Scientist: What is the target?

Colleague: A mitochondrial-like peptidyl-tRNA hydrolase 2 from Schistocerca, possibly just one domain of it. The site is a mostly helical surface with adjoining loops, mixing nonpolar and charged side chains.

Scientist: The target sequence is MDVYTAFFAGAGIACTCQLLLSRGILKKSSIWKVAIEAAQTGHNVKMVLIVRPDLQMGKGKVASQCAHAALSCYKRCQTRAPDILNLWECIGQPKIIVKGDKDGEECLLELKRKAEELNLVSCLIRDAGRTQLEPGCATVLGIGPGPSPLVDKVTKHLKLL

The starting design, a 73-residue minibinder, is SQEEEVERLQRLMRAMARAVAEGKAEEADLTRNLRYVNRRLVALDRERPTERVEEGQAMFWMLIMYIQEKRRQ

Predicted complex (target, then binder):
Amino acid sequence: MDVYTAFFAGAGIACTCQLLLSRGILKKSSIWKVAIEAAQTGHNVKMVLIVRPDLQMGKGKVASQCAHAALSCYKRCQTRAPDILNLWECIGQPKIIVKGDKDGEECLLELKRKAEELNLVSCLIRDAGRTQLEPGCATVLGIGPGPSPLVDKVTKHLKLL
Amino acid sequence: SQEEEVERLQRLMRAMARAVAEGKAEEADLTRNLRYVNRRLVALDRERPTERVEEGQAMFWMLIMYIQEKRRQ
Repeated sequence: MDVYTAFFAGAGIACTCQLLLSRGILKKSSIWKVAIEAAQTGHNVKMVLIVRPDLQMGKGKVASQCAHAALSCYKRCQTRAPDILNLWECIGQPKIIVKGDKDGEECLLELKRKAEELNLVSCLIRDAGRTQLEPGCATVLGIGPGPSPLVDKVTKHLKLL
Repeated sequence: SQEEEVERLQRLMRAMARAVAEGKAEEADLTRNLRYVNRRLVALDRERPTERVEEGQAMFWMLIMYIQEKRRQ
């Protein structure tokens, strides 16, 4: 039974983490053990979703765009930073939703550049044009999962949604 | 001082990154030094959480990510 089959069978997050360890998917290298210790003792990993403040999206649209961002970040982390992704899952997949600090698409692009400078996964979500928004309009930026000290350097100044 | 200790930890982390880049880093040495750096940064943060300590913590995680990326190549 693979990890995804166990998870969808309702095994839960703690069981999923144990299955990853038992199958060797989480590398047990000495350096990885230090990363786990650091995440548990004083460093967390998290994902931040930044919603554009000026689009006046309805609650349902905000929720769907944030869900899209979270899934896109997850998929990208599977190849870019699988060890960080596994840590994030082990500690409950913490996600924080904040507002951008400026009107316009540029606030998300600036934050994305900052995330890229820190080698953090980031995914910009553009609306498909199924609502009143223009096709290709940037709506949400997802950052992470990544170490909280790095994610904070990009997002700590932003207010909660 | 906290500032002096963070500076020393950052110098150690830069030396580790250089050793990794040059192919001279042994796993046991990296592990021991990373564990030491983490323990010191945690202690400094618990004593007094400052921007200087956050800079050290950010560098610690950048080094972890760098080493992991190099191991995949």

How does it sit, and what is the evidence?

Colleague: Its second and third helices face the target, with the second running past the target's Ile31, Val34 and Ala38. All structures and outcomes here are computed, and none is confirmed by experiment. Each trial puts substitutions into the best binder so far, the template, and is compared with it.

Scientist: What does Leu34Trp+Arg35Asn+Val42Leu do?

Colleague: Predicted affinity falls sharply, and no reliable pose emerges. In the template, Leu34 rests on target Ile31 and Arg35 forms a salt bridge with target Glu37. Tryptophan may be too bulky, and asparagine lacks the charge.

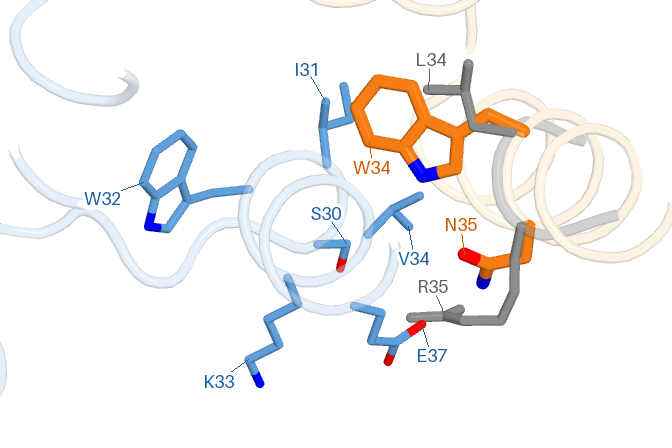
Leu34Trp and Arg35Asn near target Ile31, Val34 and Glu37, with old side chains gray, new ones orange and target residues blue. These views use one predicted model apiece and draw its polar contacts as dashes; the description keeps to bonds found in a majority of the models.

Scientist: And Leu30Val+Arg72Met?

Colleague: It is far inferior by the score, and its placement is uncertain. Leu30 also leans on target Ile31, which a shorter valine may not reach. Arg72 only grazes the target.

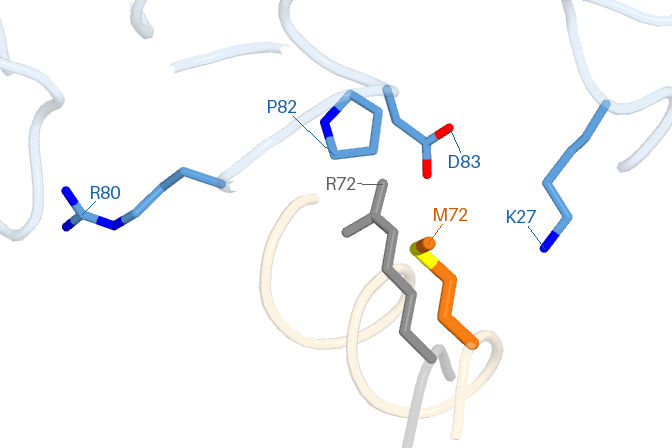
Arg72Met near target Arg80, Pro82 and Asp83.

Scientist: How about Thr31Val+Arg35Lys+Gln57Tyr?

Colleague: It underperforms in silico, without a dependable pose. Valine removes a hydroxyl beside target Ser30, lysine shortens the reach toward target Glu37, and tyrosine adds bulk by target His43 and Pro149. Any could be responsible.

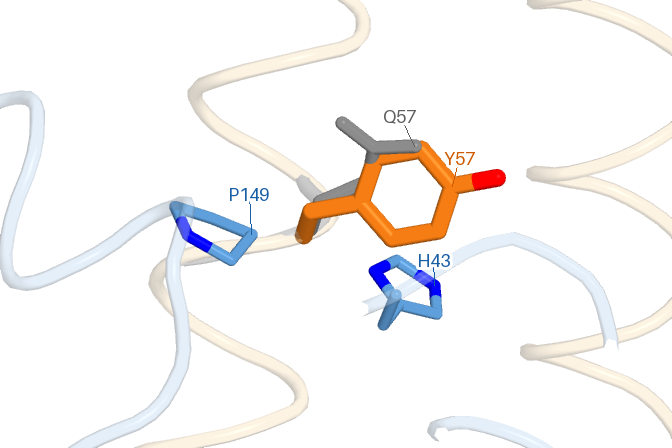
Gln57Tyr near target His43 and Pro149.

Scientist: What happens with Glu54Arg+Arg71Lys?

Colleague: Predicted affinity rises, and this becomes the template. In the third helix, position 54 trades a salt bridge with target Lys156 for one with target Asp152, although the like-charged Lys156 stays close. Binder Met65 gains contact with target Leu150. Position 71 only brushes target Ile31 either way, so the new pairing is the likelier cause.

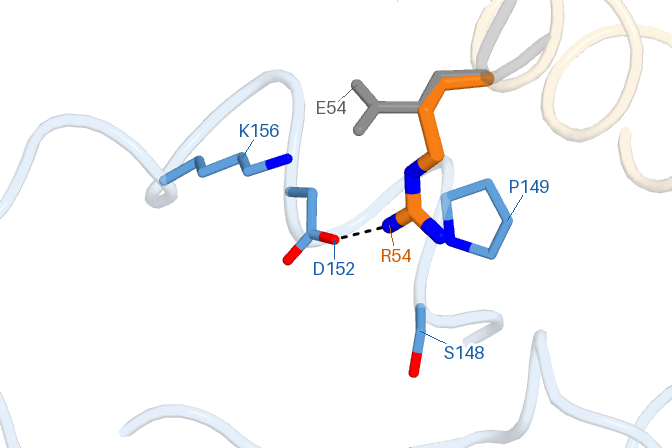
Glu54Arg near target Asp152 and Lys156.

Scientist: And Gln57Phe+Gln73Arg?

Colleague: That is predicted to be deleterious. Phenylalanine meets target His43 and Pro149 as glutamine does, and position 73 stays clear of the target. However, Arg54 loses its salt bridge and Trp61 leaves target Ala38, so the ring may disturb its neighbours.

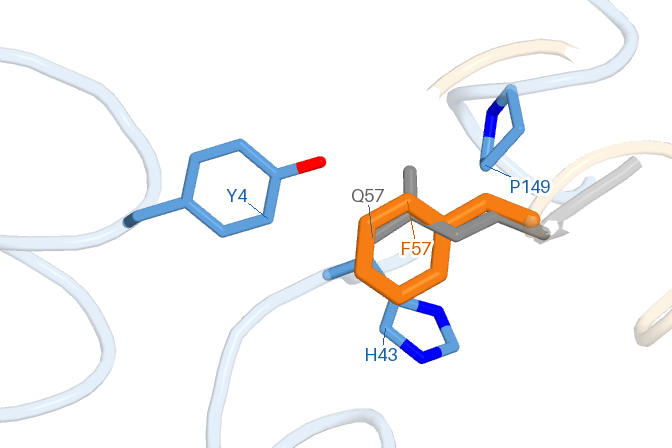
Gln57Phe near target Tyr4, His43 and Pro149.

Scientist: What about Leu30Phe+Tyr66His?

Colleague: It underperforms badly in silico and finds no settled pose. Tyr66 has no consistent target contact, which points tentatively to Leu30. Its place against target Ile31 may suit leucine better than either a smaller or a larger side chain.

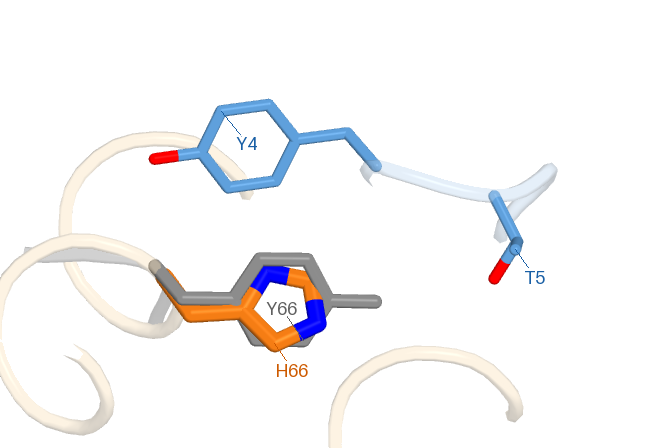
Tyr66His near target Tyr4 and Thr5.

Scientist: How does Arg54Leu+Gln68Asn fare?

Colleague: Predicted affinity falls steeply, leaving the pose unresolved. Leucine cannot form the salt bridge with target Asp152, probably a bigger loss than Gln68's faint contact with target Trp32 and Asp83.

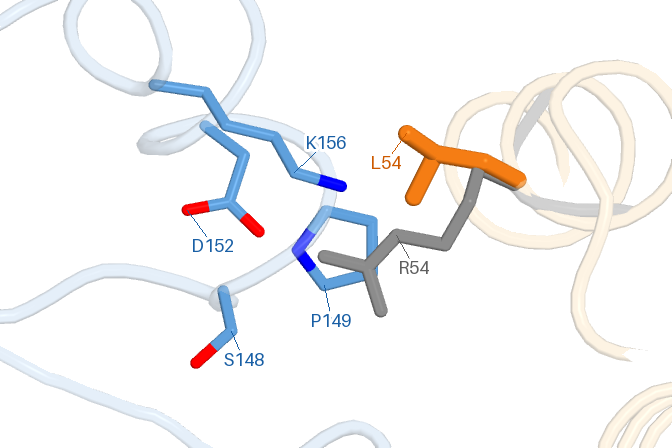
Arg54Leu near target Pro149, Asp152 and Lys156.

Scientist: And Arg52Glu+Gln68Trp+Lys71Gln?

Colleague: It outperforms the template by a wide margin in silico and replaces it. Near the end of the third helix, Trp68 lies against target Cys17, Leu26 and Trp32, a nonpolar patch suited to a broad ring. Position 52 makes no lasting contact and 71 very little, so tryptophan is the probable driver, though it is not isolated.

The pose also shifts. Binder Glu27 moves its hydrogen bond from target Ser30 to Ser29, and Arg46 gains one to the backbone of target Thr41. Trp61 now sits among target Gly10, Ala35, Ala38 and Ala39, whose small size leaves room for it, and hydrogen bonds to target Asn44.

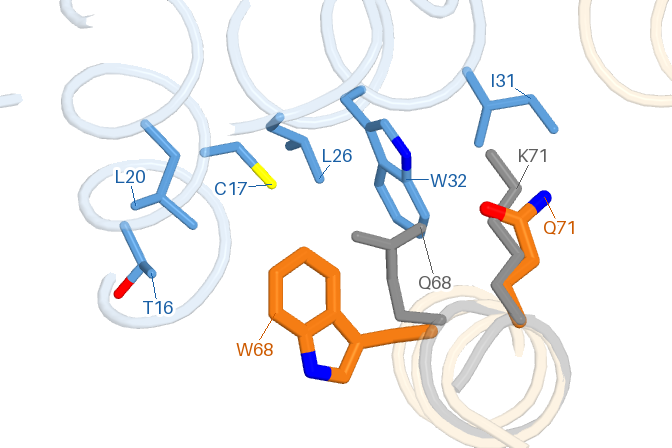
Gln68Trp and Lys71Gln near target Cys17, Leu26, Ile31 and Trp32.

Scientist: What comes of Glu27Lys+Arg46Lys+Phe60Ala?

Colleague: It is predicted to be very harmful, with no trustworthy pose. The substitutions put both of those new hydrogen bonds at risk and remove the ring covering target Ala38.

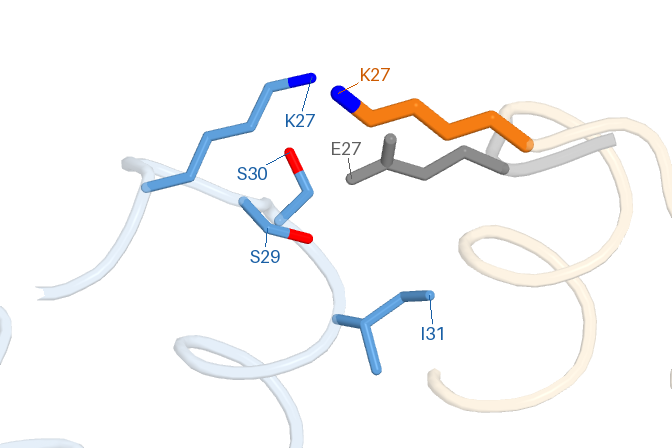
Glu27Lys near target Ser29, Ser30 and Ile31.

Scientist: And Leu34Ser+Arg35Lys?

Colleague: Predicted affinity falls a long way. Small, polar serine hardly reaches target Ile31, and lysine only skims target Val34 and Glu37, without the salt bridge. The pose moves, and binder Glu27 and Leu30 also leave Ile31, suggesting these second-helix contacts support one another.

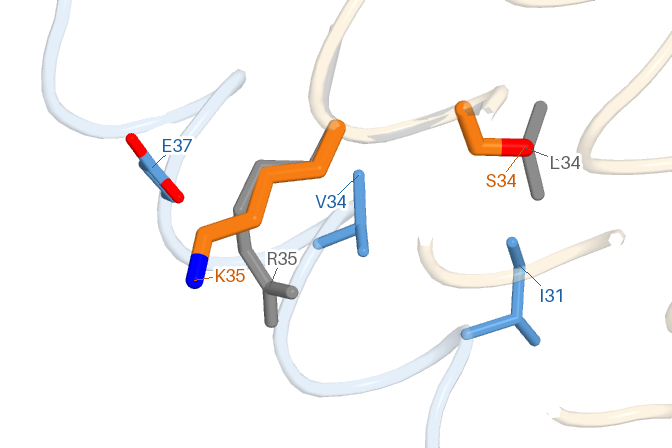
Leu34Ser and Arg35Lys near target Ile31, Val34 and Glu37.

Scientist: What about Glu27Phe+Arg54Pro+Ala58Leu?

Colleague: It is greatly inferior by the score, with no credible placement. Phenylalanine cannot hydrogen bond to target Ser29, proline drops the salt bridge and may distort the third helix, and leucine could crowd target Val3.

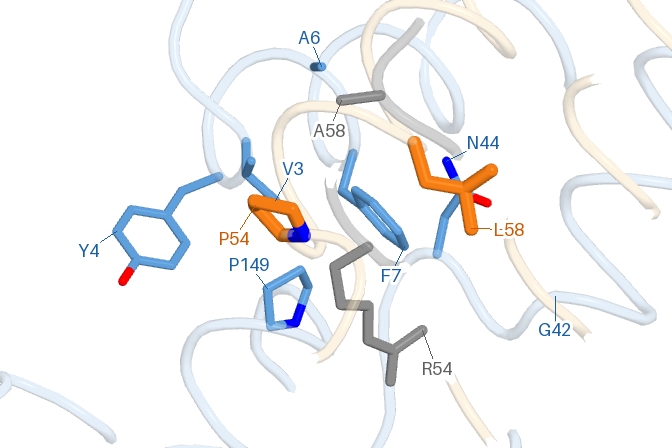
Arg54Pro and Ala58Leu near target Val3, Phe7 and Pro149.

Scientist: How does Arg35Val+Trp68Phe compare?

Colleague: It is predicted to be roughly neutral, so the template stays. Valine keeps the contact with target Val34 but gives up the salt bridge. Phe68 keeps target Cys17 and Trp32, exchanging Leu26 for Ile13 and Ile31. The bridge seems dispensable here and a smaller ring adequate, though the two effects could offset each other.

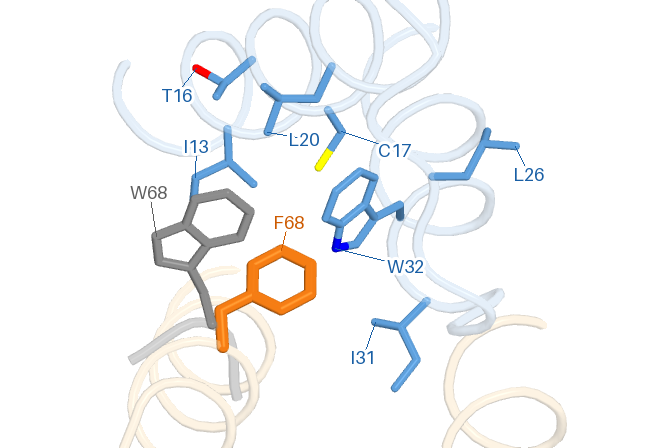
Trp68Phe near target Ile13, Cys17, Leu26, Ile31 and Trp32.

Scientist: And Asn38Thr+Ile64Leu+Gln71Val?

Colleague: That is predicted to be strongly deleterious, and no clear pose forms. Asn38 touches target Ala38 and hydrogen bonds to target Thr41, which the shorter threonine may not manage. Leucine also changes the shape presented to target Ala35.

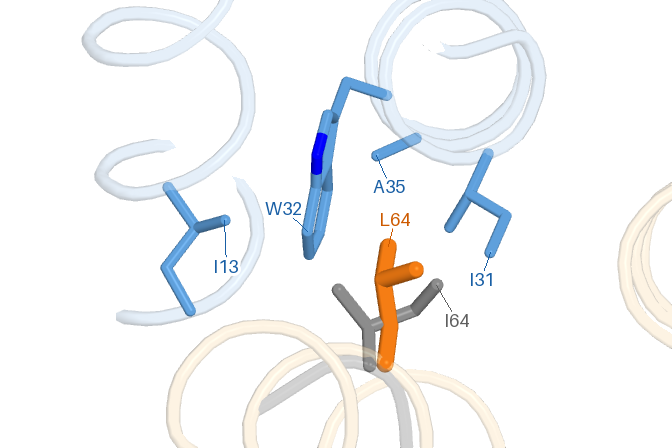
Ile64Leu near target Ile13, Trp32 and Ala35.

Scientist: What does Arg35Tyr+Arg54Lys+Trp61Tyr do?

Colleague: Predicted affinity falls heavily, and the binder shifts. Tyr61 leaves the glycine and alanine hollow for target His43, Pro147 and Pro149. Tyr35 still touches target Val34 and Glu37 but has no charge, while Lys54 loses its bridge to target Asp152 despite being positive. Several anchors thus go together.

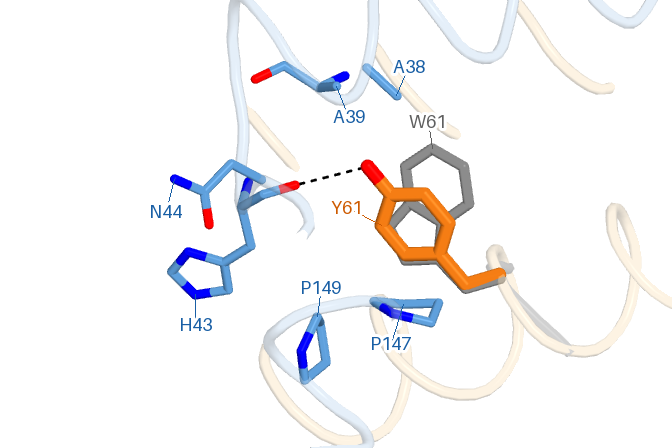
Trp61Tyr near target Ala38, His43, Pro147 and Pro149.

Scientist: And Arg54Met+Ile64Leu?

Colleague: It is much inferior by the score. Methionine keeps the contacts with target Phe7 and Pro149 and adds Val3, while Leu64 adds target Trp32. Yet the salt bridge disappears, along with the hydrogen bonds from binder Arg46 and Trp61. Extra nonpolar contact apparently does not make up for them.

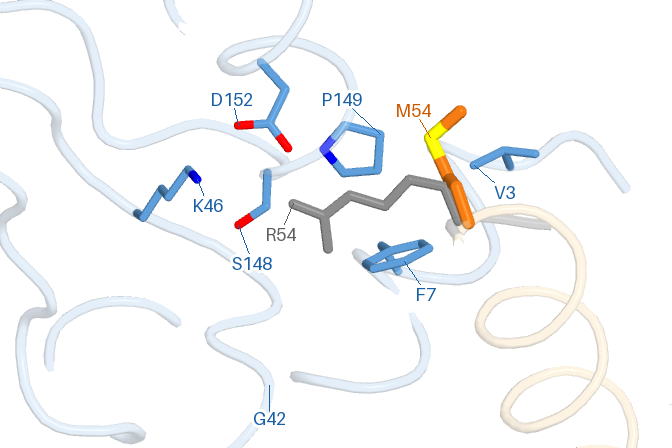
Arg54Met near target Val3, Phe7, Pro149 and Asp152.

Scientist: How about Leu30Trp+Glu55Leu+Trp61Tyr?

Colleague: It underperforms severely in silico, with its position left uncertain. Tryptophan may crowd target Ile31, and tyrosine may fill Trp61's hollow poorly. Glu55 makes only marginal contact with target Val3.

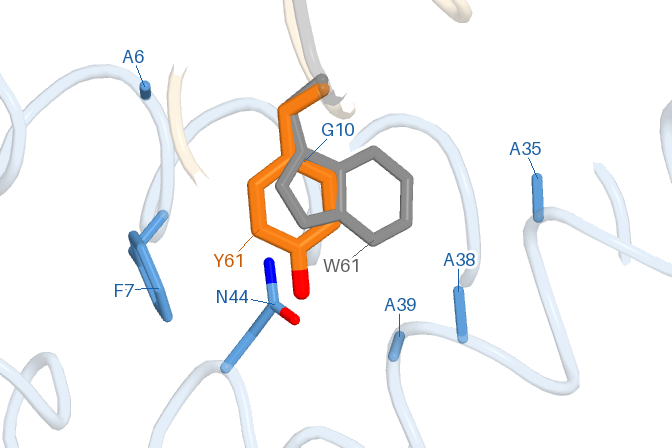
Trp61Tyr near target Gly10, Ala35, Ala38, Ala39 and Asn44.

Scientist: What happens with Thr31Val+Met65Asp+Trp68Phe?

Colleague: It is predicted to be highly harmful. Met65 lies on target Met1, Ala9 and Ile13, whereas aspartate ends up near the like-charged target Asp83 in a shifted pose. Phe68 leaves target Cys17, while Val31 keeps target Ser30. Since Phe68 was tolerated alongside Val35, a charge placed against nonpolar surface is the leading suspect.

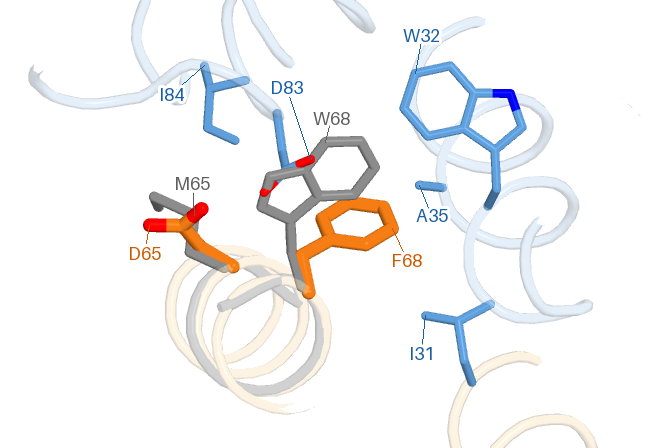
Met65Asp and Trp68Phe near target Ile31, Trp32, Ala35 and Asp83.

Scientist: And Glu27Leu+Leu34Met+Arg46Leu?

Colleague: Predicted affinity falls drastically, and there is no convincing pose. The leucine side chains cannot hydrogen bond to target Ser29 or Thr41, and methionine may fit target Ile31 less snugly.

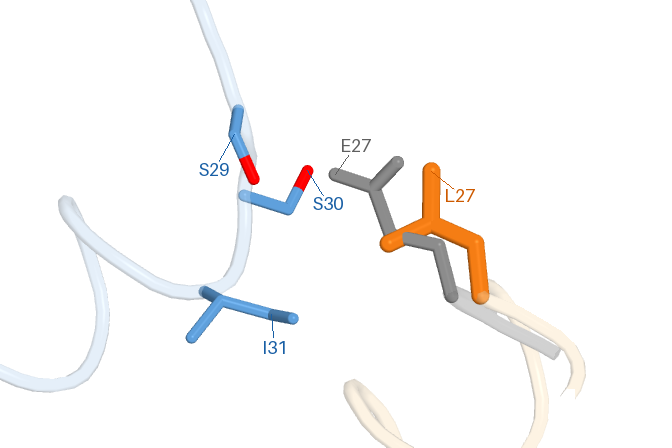
Glu27Leu near target Ser29, Ser30 and Ile31.

Scientist: What about Ile64Val+Met65Leu+Gln71His?

Colleague: It is inferior by the score. Val64 trades target Ala35 for Ile13, and Leu65 keeps only Ile13 of methionine's partners. His71 gains target Trp32, but binder Leu34 loses target Ile31 and Trp61 loses its hydrogen bond. Even conservative substitutions seem to unsettle the fit.

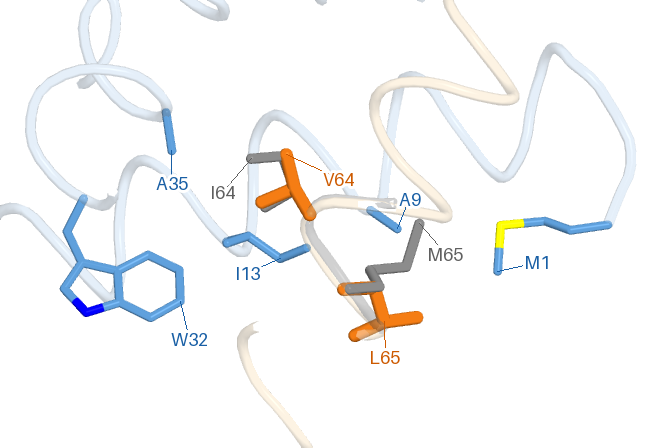
Ile64Val and Met65Leu near target Met1, Ala9, Ile13 and Ala35.

Scientist: Which design is best overall?

Colleague: The template carrying Arg52Glu+Glu54Arg+Gln68Trp+Arg71Gln. It far outperforms the start in silico, and its interface is predicted with confidence. Its sequence is SQEEEVERLQRLMRAMARAVAEGKAEEADLTRNLRYVNRRLVALDRERPTEEVREGQAMFWMLIMYIWEKQRQ

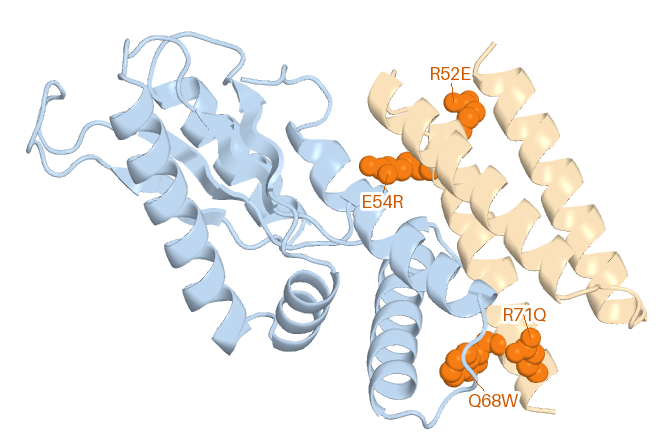
The final complex, with the target pale blue, the binder pale orange and side chains that differ from the start as orange spheres.

Scientist: So what does this target want from a binder?

Colleague: On the third helix, the predictions favor an aromatic ring at 68 against target Cys17 and Trp32, and tryptophan at 61 in the glycine and alanine hollow. Around them, Phe60, Ile64 and Met65 supply nonpolar cover. Arginine at 54 both lies on target Phe7 and Pro149 and pairs with Asp152.

On the second helix, they favor leucines at 30 and 34 against target Ile31, with Glu27, Asn38 and Arg46 hydrogen bonding to target Ser29 and Thr41. Position 35 seems able to do without its charge if it keeps contact with target Val34.

They disfavor resizing those leucines, replacing Arg54 or Trp61, removing the hydrogen-bonding groups, or putting an aromatic ring at 57 or an acid at 65. Because every trial combines substitutions, each of these preferences remains an inference.